A tryptophan on one of the target's helices marked the binding site, beside a tyrosine and a glutamate from the same helix. Neighbouring strands contributed an aspartate and several nonpolar side chains, and loops bearing methionines and leucines flanked the site. The target was NADH-quinone oxidoreductase subunit C from Acidobacteriota, possibly a single domain of it, and the binder was a two-helix miniprotein of 65 residues. Binding was never measured, and every structure and effect described here came from computational prediction.

Target sequence: MKQIMSLLTKYFADSIEFQEGLRGDTFLILKDPSKIVEVLQLLKENGFNMLIDLTAVHYPHREYKFEIIYNMLSMEPLLRLIVKVPMKEDWPEIDSVTSLYKTANWYEREVYDMFGVRFKNHPNLKRILMWEGFKGHPLRKEYPLEGDNLHCHD

Starting binder sequence: MSELVREIAEALEELQIELIEKMEEFIEKTPEEDKIRARAKLRRAIKMIIIGLAAYFSRELKKLR

A model of the two together, with the target as the first chain:
Amino acid sequence: MKQIMSLLTKYFADSIEFQEGLRGDTFLILKDPSKIVEVLQLLKENGFNMLIDLTAVHYPHREYKFEIIYNMLSMEPLLRLIVKVPMKEDWPEIDSVTSLYKTANWYEREVYDMFGVRFKNHPNLKRILMWEGFKGHPLRKEYPLEGDNLHCHD
Amino acid sequence: MSELVREIAEALEELQIELIEKMEEFIEKTPEEDKIRARAKLRRAIKMIIIGLAAYFSRELKKLR
């Protein structure tokens, strides 16, 4: 773990912060979303061969309203690293990591479908659970009320 | 050992992709009102399987040195 943390700090310095989670997980906070492909490429080159999960969390009352979460796994040494990308925009956009991890193809479509996060350069970014004409994003916290409030121009 | 570890890691990555593809086939046939919950459960199961296998092989390979 310390070797990869030192390497990440060497290349991304002020763009990253490390935190320790409640279950001993290591969290990498990436403050500059434009560097996500570069960060994950470095991880892949250093033994993190698997993206085992990609999700988002919606915090509608925070300055950073979305957090995109990449669960990275290395087998040798056996390591988990959780990369968190705070996003300020209500409709965030970030580069797709499908160029690095094939599993991202499915996970990015789900995050797009459920939350409205867009992934630049995804080869087929469309809804995967809801049908194409479906309006809204059902896992946003304000989903039923946001539409009404937006029309009211509050 | 490094080569064997690399080969096992690649096999687990391929297994993850195959499990995801089977999940997509299952979800395609699942009623609309159940798709979100079913997918969340299957994604969690796939993740736990891959983590468990990776941890198991990592421990067993250390015993062979």

The binder's first helix ran from the target's Met75 and Glu76 to its Trp106. The second returned from the target's Leu129, past Glu110 and Asp53, to Leu78. Each mutant was built on, and compared with, the best design up to that point, termed the baseline.

The first mutant combined isoleucine 36 to valine, arginine 43 to leucine and alanine 55 to methionine, all in the second helix. Ile36 had packed on the target's Met114 and Pro138, and Ala55 had grazed its Leu78. Arg43 had formed salt bridges with the target's Asp53 and Glu110, hydrogen-bonded to its Leu54 backbone and packed on its Tyr107. The predicted result was a loss of binding. Met55 packed on Leu78, but Val36 made no lasting contact, Leu43 only brushed Glu110, and the binder's Arg39 lost its own salt bridge to Glu110. Leaving the acidic pair without these partners was a plausible cause, although no mutation was isolated.

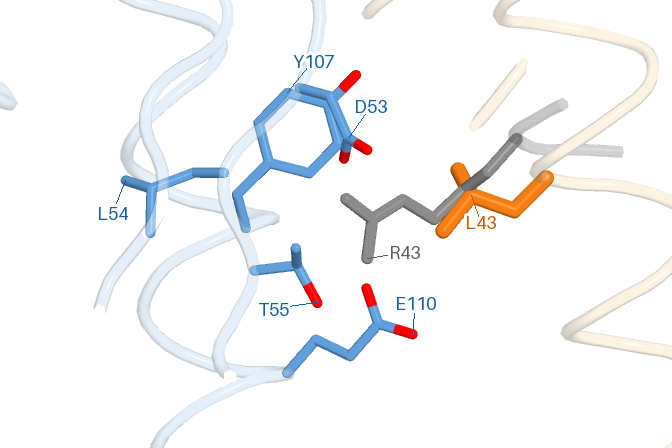
Arginine 43 to leucine near the target's Asp53, Leu54, Tyr107 and Glu110, with the old side chain gray, the new one orange and target residues blue. Only one of the repeated predictions is pictured each time, with dashes for its possible hydrogen bonds; the description keeps to bonds found in a majority of the models.

Glutamate 24 to aspartate altered a first-helix residue that lay against the target's Trp106. Introducing it into the baseline left the modelled grip about the same. The shorter side chain retained its charge and only skimmed the target's Trp106 and Ile128, suggesting that the original packing contributed little.

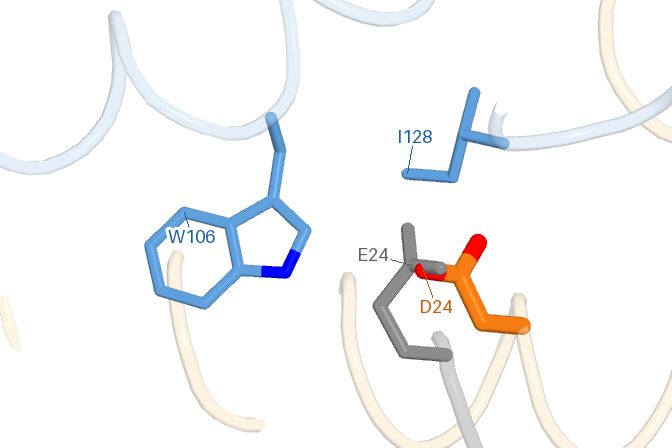
Glutamate 24 to aspartate beside the target's Trp106 and Ile128.

Arginine 43 to histidine replaced the side chain that bridged the target's Asp53 and Glu110. Predicted affinity decreased relative to the baseline. His43 hydrogen-bonded to Asp53 and packed on the target's Tyr107, but made neither the salt bridges nor the backbone bond. Histidine, shorter and mostly uncharged at neutral pH, was probably unable to satisfy both carboxylates.

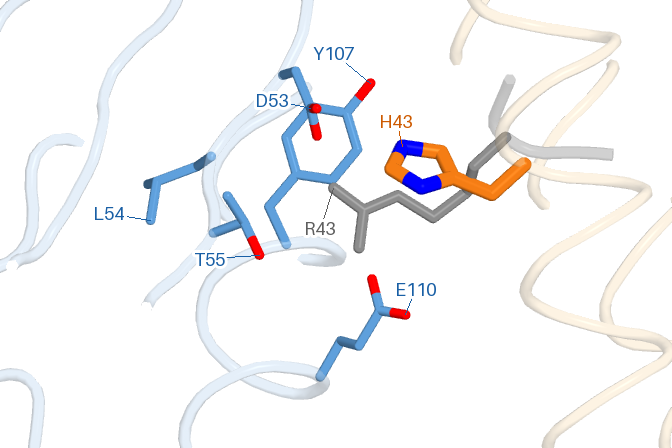
Arginine 43 to histidine with the target's Asp53, Leu54, Tyr107 and Glu110.

Arginine 43 to proline changed the same partner of the target's acidic pair and Leu54 backbone. The computed effect on binding was a loss. Pro43 packed only on the target's Trp106. It had no charge or hydrogen-bond donor to offer, and may also have strained the helix.

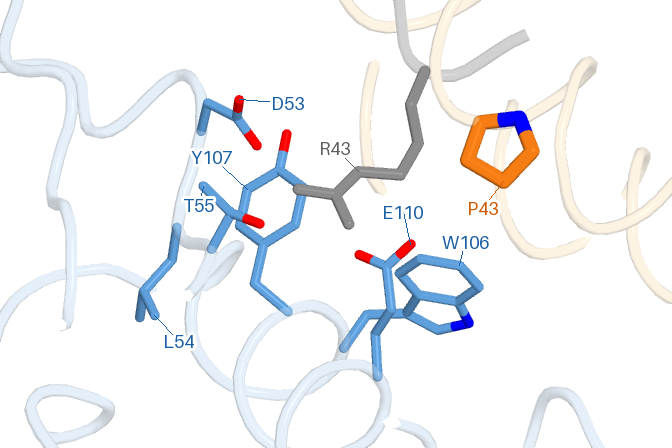
Arginine 43 to proline with the target's Asp53, Trp106, Tyr107 and Glu110.

Arginine 43 to serine put a small hydroxyl side chain where arginine had reached the target's Asp53, Leu54 and Glu110. This loosened the binder's predicted hold. Ser43 had no consistent target contact, and new packing of the binder's Leu12 on the target's Met75 did not compensate. Polarity without length or charge appeared insufficient.

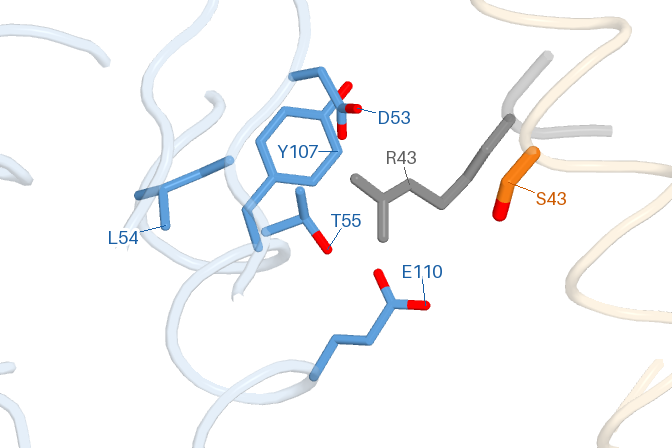
Arginine 43 to serine with the target's Asp53, Leu54, Tyr107 and Glu110.

Valine 5 to alanine trimmed a residue early in the first helix that packed on the target's Glu76. Modelled affinity increased, and the mutant became the baseline. Ala5 still touched Glu76, while the binder's distant Ile36 gained packing on the target's Leu129. The local contacts did not explain the gain, although alanine's greater helix propensity may have helped.

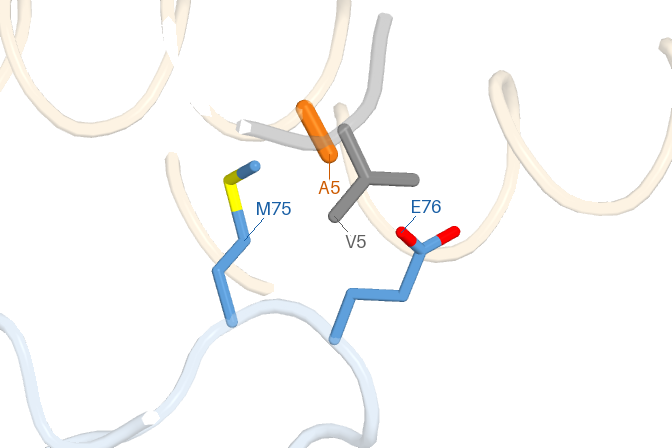
Valine 5 to alanine near the target's Met75 and Glu76.

Arginine 43 to lysine exchanged the guanidinium group between the target's Asp53 and Glu110 for an amine. The prediction was a gain in binding, and the mutation was carried forward. Lys43 preserved both salt bridges, the bond to the target's Leu54 backbone and the packing on its Tyr107. A long, positively charged side chain thus seemed to be the requirement. The unchanged contacts left lysine's advantage unexplained, though its compact tip might have fitted more easily.

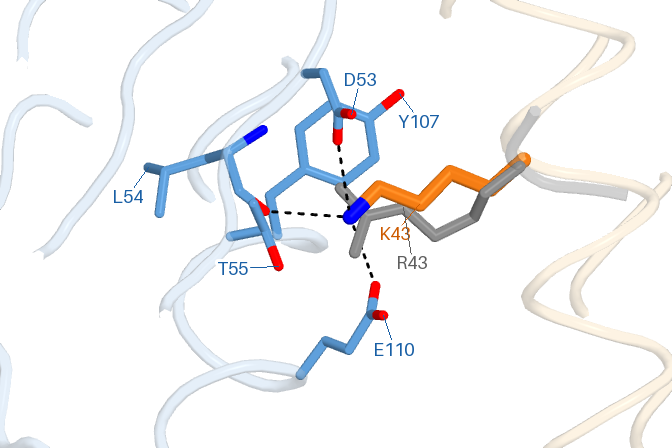
Arginine 43 to lysine with the target's Asp53, Leu54, Tyr107 and Glu110.

Serine 58 to valine affected a residue late in the second helix that hydrogen-bonded to the target's Met75 backbone and packed on its Met75 and Leu78. Added to the baseline, it weakened the computed grip. Val58 kept the packing, and the binder's Leu12 gained contact with Met75, but the hydrogen bond disappeared. The hydroxyl was probably worth more than extra nonpolar surface.

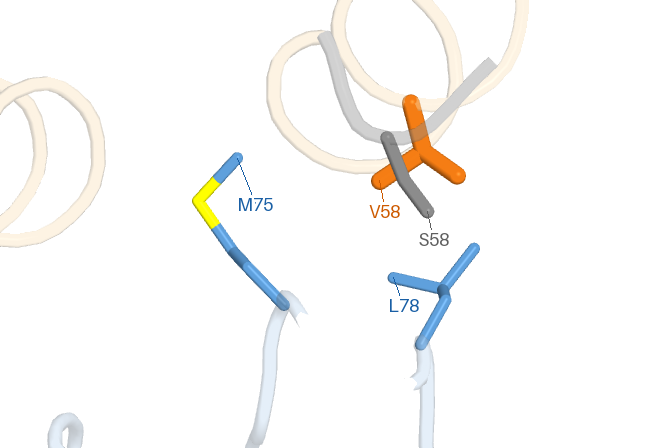
Serine 58 to valine beside the target's Met75 and Leu78.

Lysine 35 to tryptophan enlarged a residue early in the second helix that rested on the target's Leu129. Predicted affinity fell far below that of the baseline. Trp35 packed on the target's Leu129 and Met130, but the binder's Lys43 lost its bond to the Leu54 backbone. The bulky ring may have displaced the helix, gaining peripheral contact at the expense of a central one.

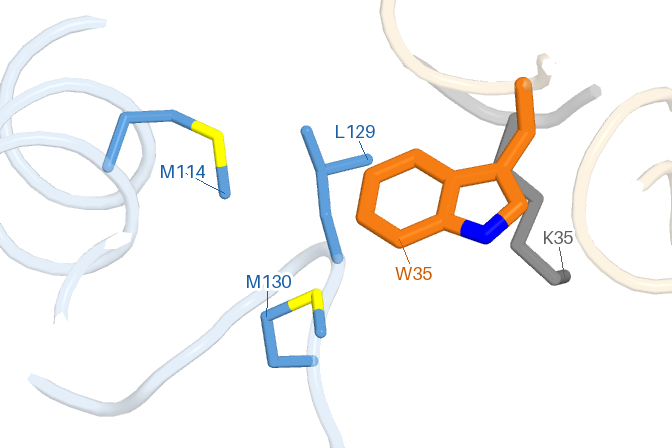
Lysine 35 to tryptophan with the target's Met114, Leu129 and Met130.

The next mutant combined arginine 39 to phenylalanine, arginine 44 to glutamate and isoleucine 50 to methionine in the second helix. Arg39 had packed on the target's Leu129 and formed a salt bridge with its Glu110, Arg44 had made no lasting contact, and Ile50 had packed on the target's Met50. The modelled outcome was a gain, and all three entered the baseline. Phe39 gave up the salt bridge and packed on the target's Tyr107, Glu110 and Leu129. Glu44 stayed clear of the target, and the binder's Met50 touched it only lightly.

Contacts along the first helix also changed. The binder's Ala9 backbone and Glu13 gained hydrogen bonds to the target's Asn49, and its Ile17 packed on the target's Thr103. Its Gln16 lost a bond to Tyr107, and its Glu24 lost packing on Trp106 and Ile128. Aromatic packing at position 39 was a possible explanation for the gain, but this mutant could not apportion credit.

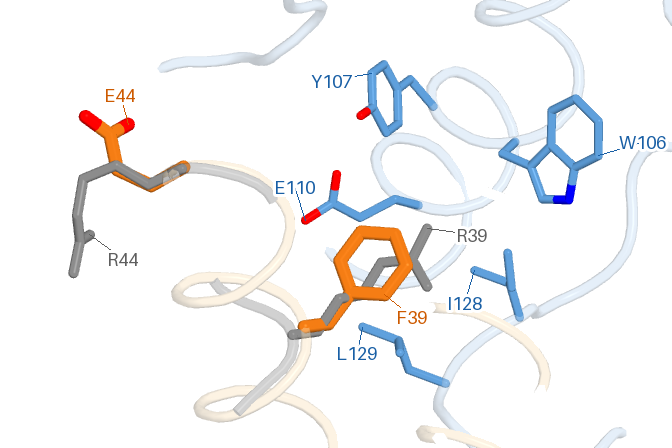
Arginine 39 to phenylalanine and arginine 44 to glutamate, with the target's Trp106, Tyr107, Glu110 and Leu129.

Methionine 1 to glutamine changed the binder's N-terminal residue, which had no stable contact with the target. The predicted grip was essentially unaltered. Gln1 made none either, consistent with a position outside the interface.

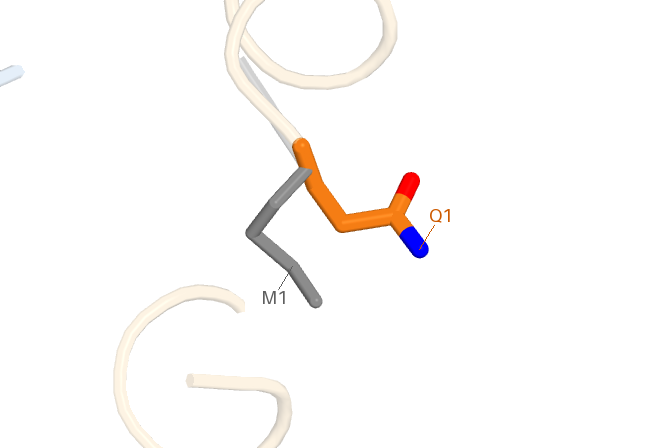
Methionine 1 to glutamine, with no target residue near enough to be shown.

Alanine 54 to threonine enlarged a second-helix residue packed on the target's Leu73 and Met75. Computed affinity roughly matched the baseline, and alanine was retained. Thr54 additionally reached the target's Met50, and the binder's Leu61 gained packing on Met75 and Glu76. However, the binder's Ala5 left Glu76 and its Ala9 lost the bond to Asn49, so gains and losses may have cancelled.

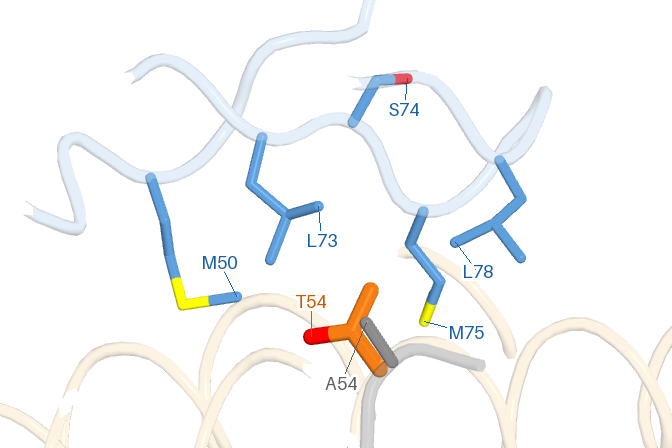
Alanine 54 to threonine among the target's Met50, Leu73, Met75 and Leu78.

Phenylalanine 39 to lysine placed a positive charge where the ring had packed on the target's Tyr107, Glu110 and Leu129. The prediction was a loss of binding. Lys39 formed a salt bridge with Glu110 but did not pack on Tyr107, and the first helix reverted to its earlier contacts, losing the bonds to the target's Asn49. This supported a contribution from Phe39 itself. With the binder's Lys43 already paired to Glu110, a ring was probably more useful than another cation.

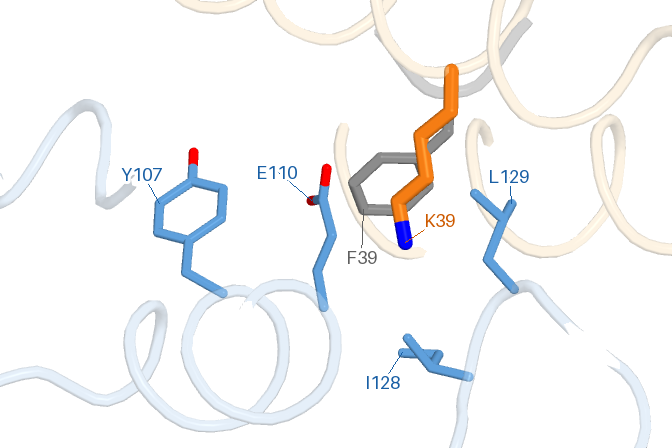
Phenylalanine 39 to lysine with the target's Tyr107, Glu110, Ile128 and Leu129.

Alanine 9 to leucine, glutamate 21 to tyrosine and lysine 47 to leucine were made together. Ala9 had bonded through its backbone to the target's Asn49, Glu21 had packed on its Trp106, and Lys47 had packed on its Ile52 and formed a salt bridge with its Asp53. The combination loosened the modelled grip. Leu9 packed on the target's Asn49, Met50 and Met75, Tyr21 remained on Trp106, and Leu47 kept only Ile52. The salt bridge and the hydrogen bonds to Asn49 were lost, which may have outweighed the added packing, though individual effects were unresolved.

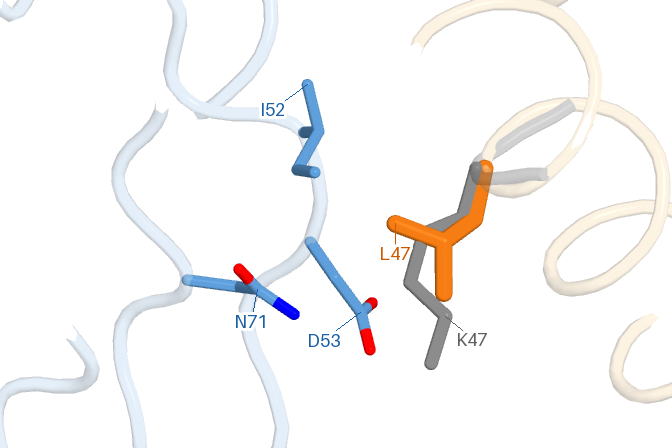
Lysine 47 to leucine near the target's Ile52, Asp53 and Asn71.

Lysine 43 to methionine substituted a neutral chain of similar length for the residue linking the target's Asp53, Glu110 and Leu54 backbone. Predicted affinity dropped sharply. Met43 kept only the packing on the target's Tyr107, and the first helix lost its bonds to Asn49. Together with the other substitutions here, this indicated that length without charge was inadequate.

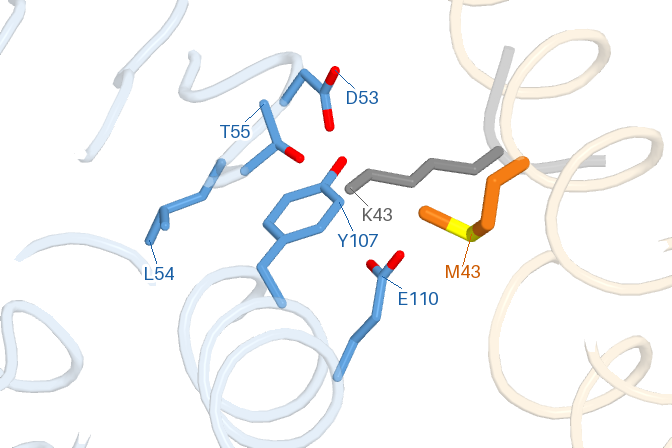
Lysine 43 to methionine with the target's Asp53, Leu54, Tyr107 and Glu110.

Alanine 9 to serine added a hydroxyl to the residue whose backbone bonded to the target's Asn49. The computed effect on binding was negligible. Ser9 only grazed the target's Asn49 and Met75, suggesting that the backbone bond was dispensable on its own.

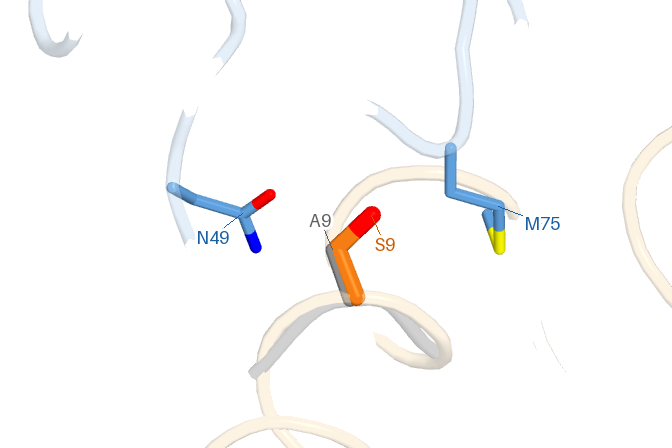
Alanine 9 to serine beside the target's Asn49 and Met75.

Alanine 9 to serine was then combined with glutamate 32 to serine and methionine 48 to glutamine. Ala9 had bonded to the target's Asn49, Glu32 had brushed its Trp131, and Met48 had made no lasting contact. The predicted hold stayed about level with the baseline. Ser9 again made only light contact, and the binder's Glu24 regained packing on the target's Trp106. Ser32 and Gln48 lay clear of the target, which probably explained their tolerance.

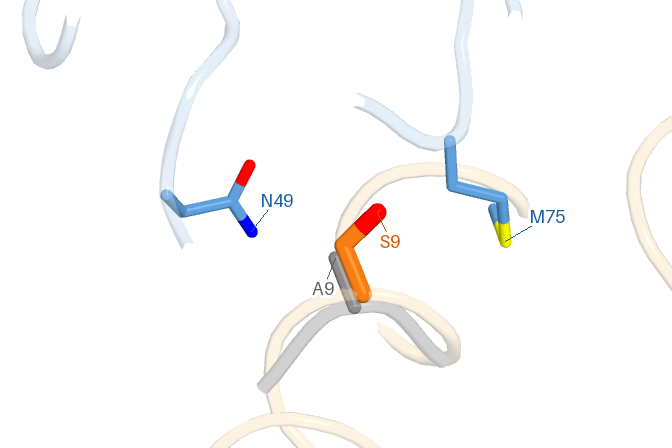
Alanine 9 to serine, from the combined mutant, with the target's Asn49 and Met75.

Another mutant carried methionine 1 to glutamine, glutamate 32 to serine and lysine 41 to glutamine. Of the original residues, only Glu32 had touched the target, lightly at Trp131. Modelled affinity was comparable to the baseline. None of the replacements engaged the target, and small contact changes at the binder's Ala5, Glu24 and Phe39 apparently had little net effect.

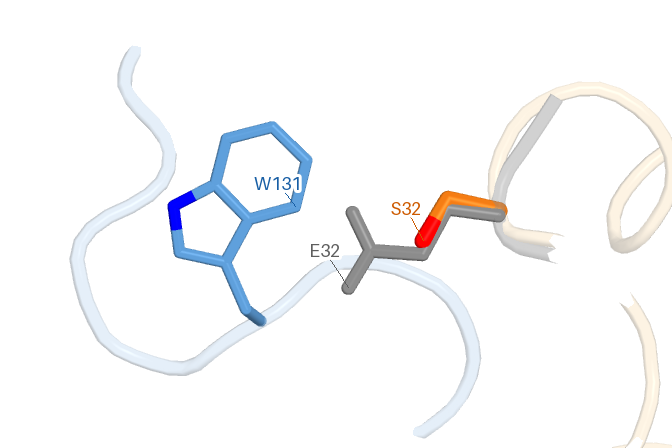
Glutamate 32 to serine near the target's Trp131.

Arginine 59 to aspartate reversed the charge of a second-helix residue with no consistent target contact. No appreciable change in binding was predicted. Asp59 likewise made no contact. The binder's Ala5 lost its packing on the target's Glu76, again suggesting that this contact mattered little.

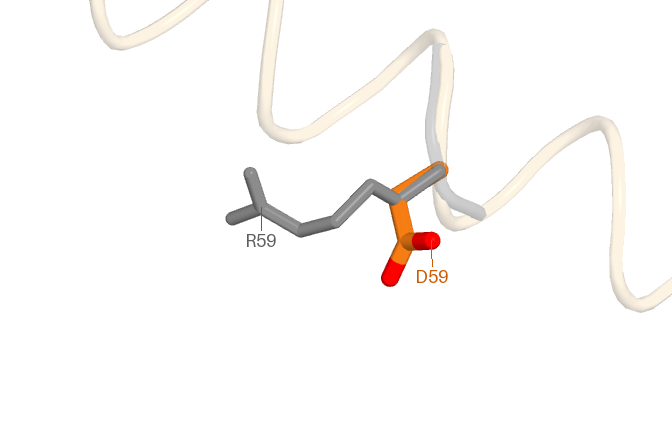
Arginine 59 to aspartate, with no target residue near enough to be shown.

The best design overall carried valine 5 to alanine, arginine 39 to phenylalanine, arginine 43 to lysine, arginine 44 to glutamate and isoleucine 50 to methionine. It was predicted to bind far better than the starting design, with a confidently modelled interface.

Final binder sequence: MSELAREIAEALEELQIELIEKMEEFIEKTPEEDKIRAFAKLKEAIKMIMIGLAAYFSRELKKLR

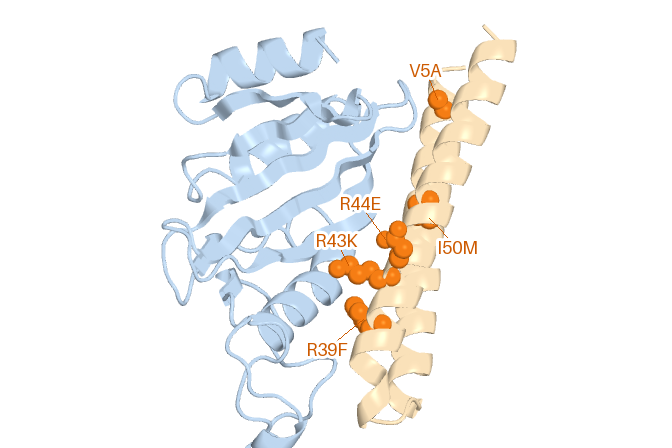
The whole final complex, with the target pale blue, the binder pale orange and side chains differing from the start as orange spheres.

The predictions most clearly favored a long cation at binder position 43, lysine ahead of arginine, reaching the target's Asp53, Glu110 and Leu54 backbone. They also favored phenylalanine over lysine at 39, against the target's Tyr107 and Leu129, serine over valine at 58, bonded to its Met75 backbone, and alanine over valine at 5. The binder's Lys47 supplied a further salt bridge to Asp53, though it was never changed alone. The model also placed the binder's Ile17 and Ile20 against the target's Trp106, its Leu12 and Ile51 against the target's Met50 and Ile52, and its Ile36 against Met114 and Pro138, but their individual importance was not established.

Binder positions 1, 32, 41, 48 and 59 tolerated the substitutions tried, as did 9, 24 and 54 with conservative changes. The predictions argued against a neutral or short side chain at 43, tryptophan at 35, and added nonpolar packing that came at the cost of the polar contacts at 43 and 58.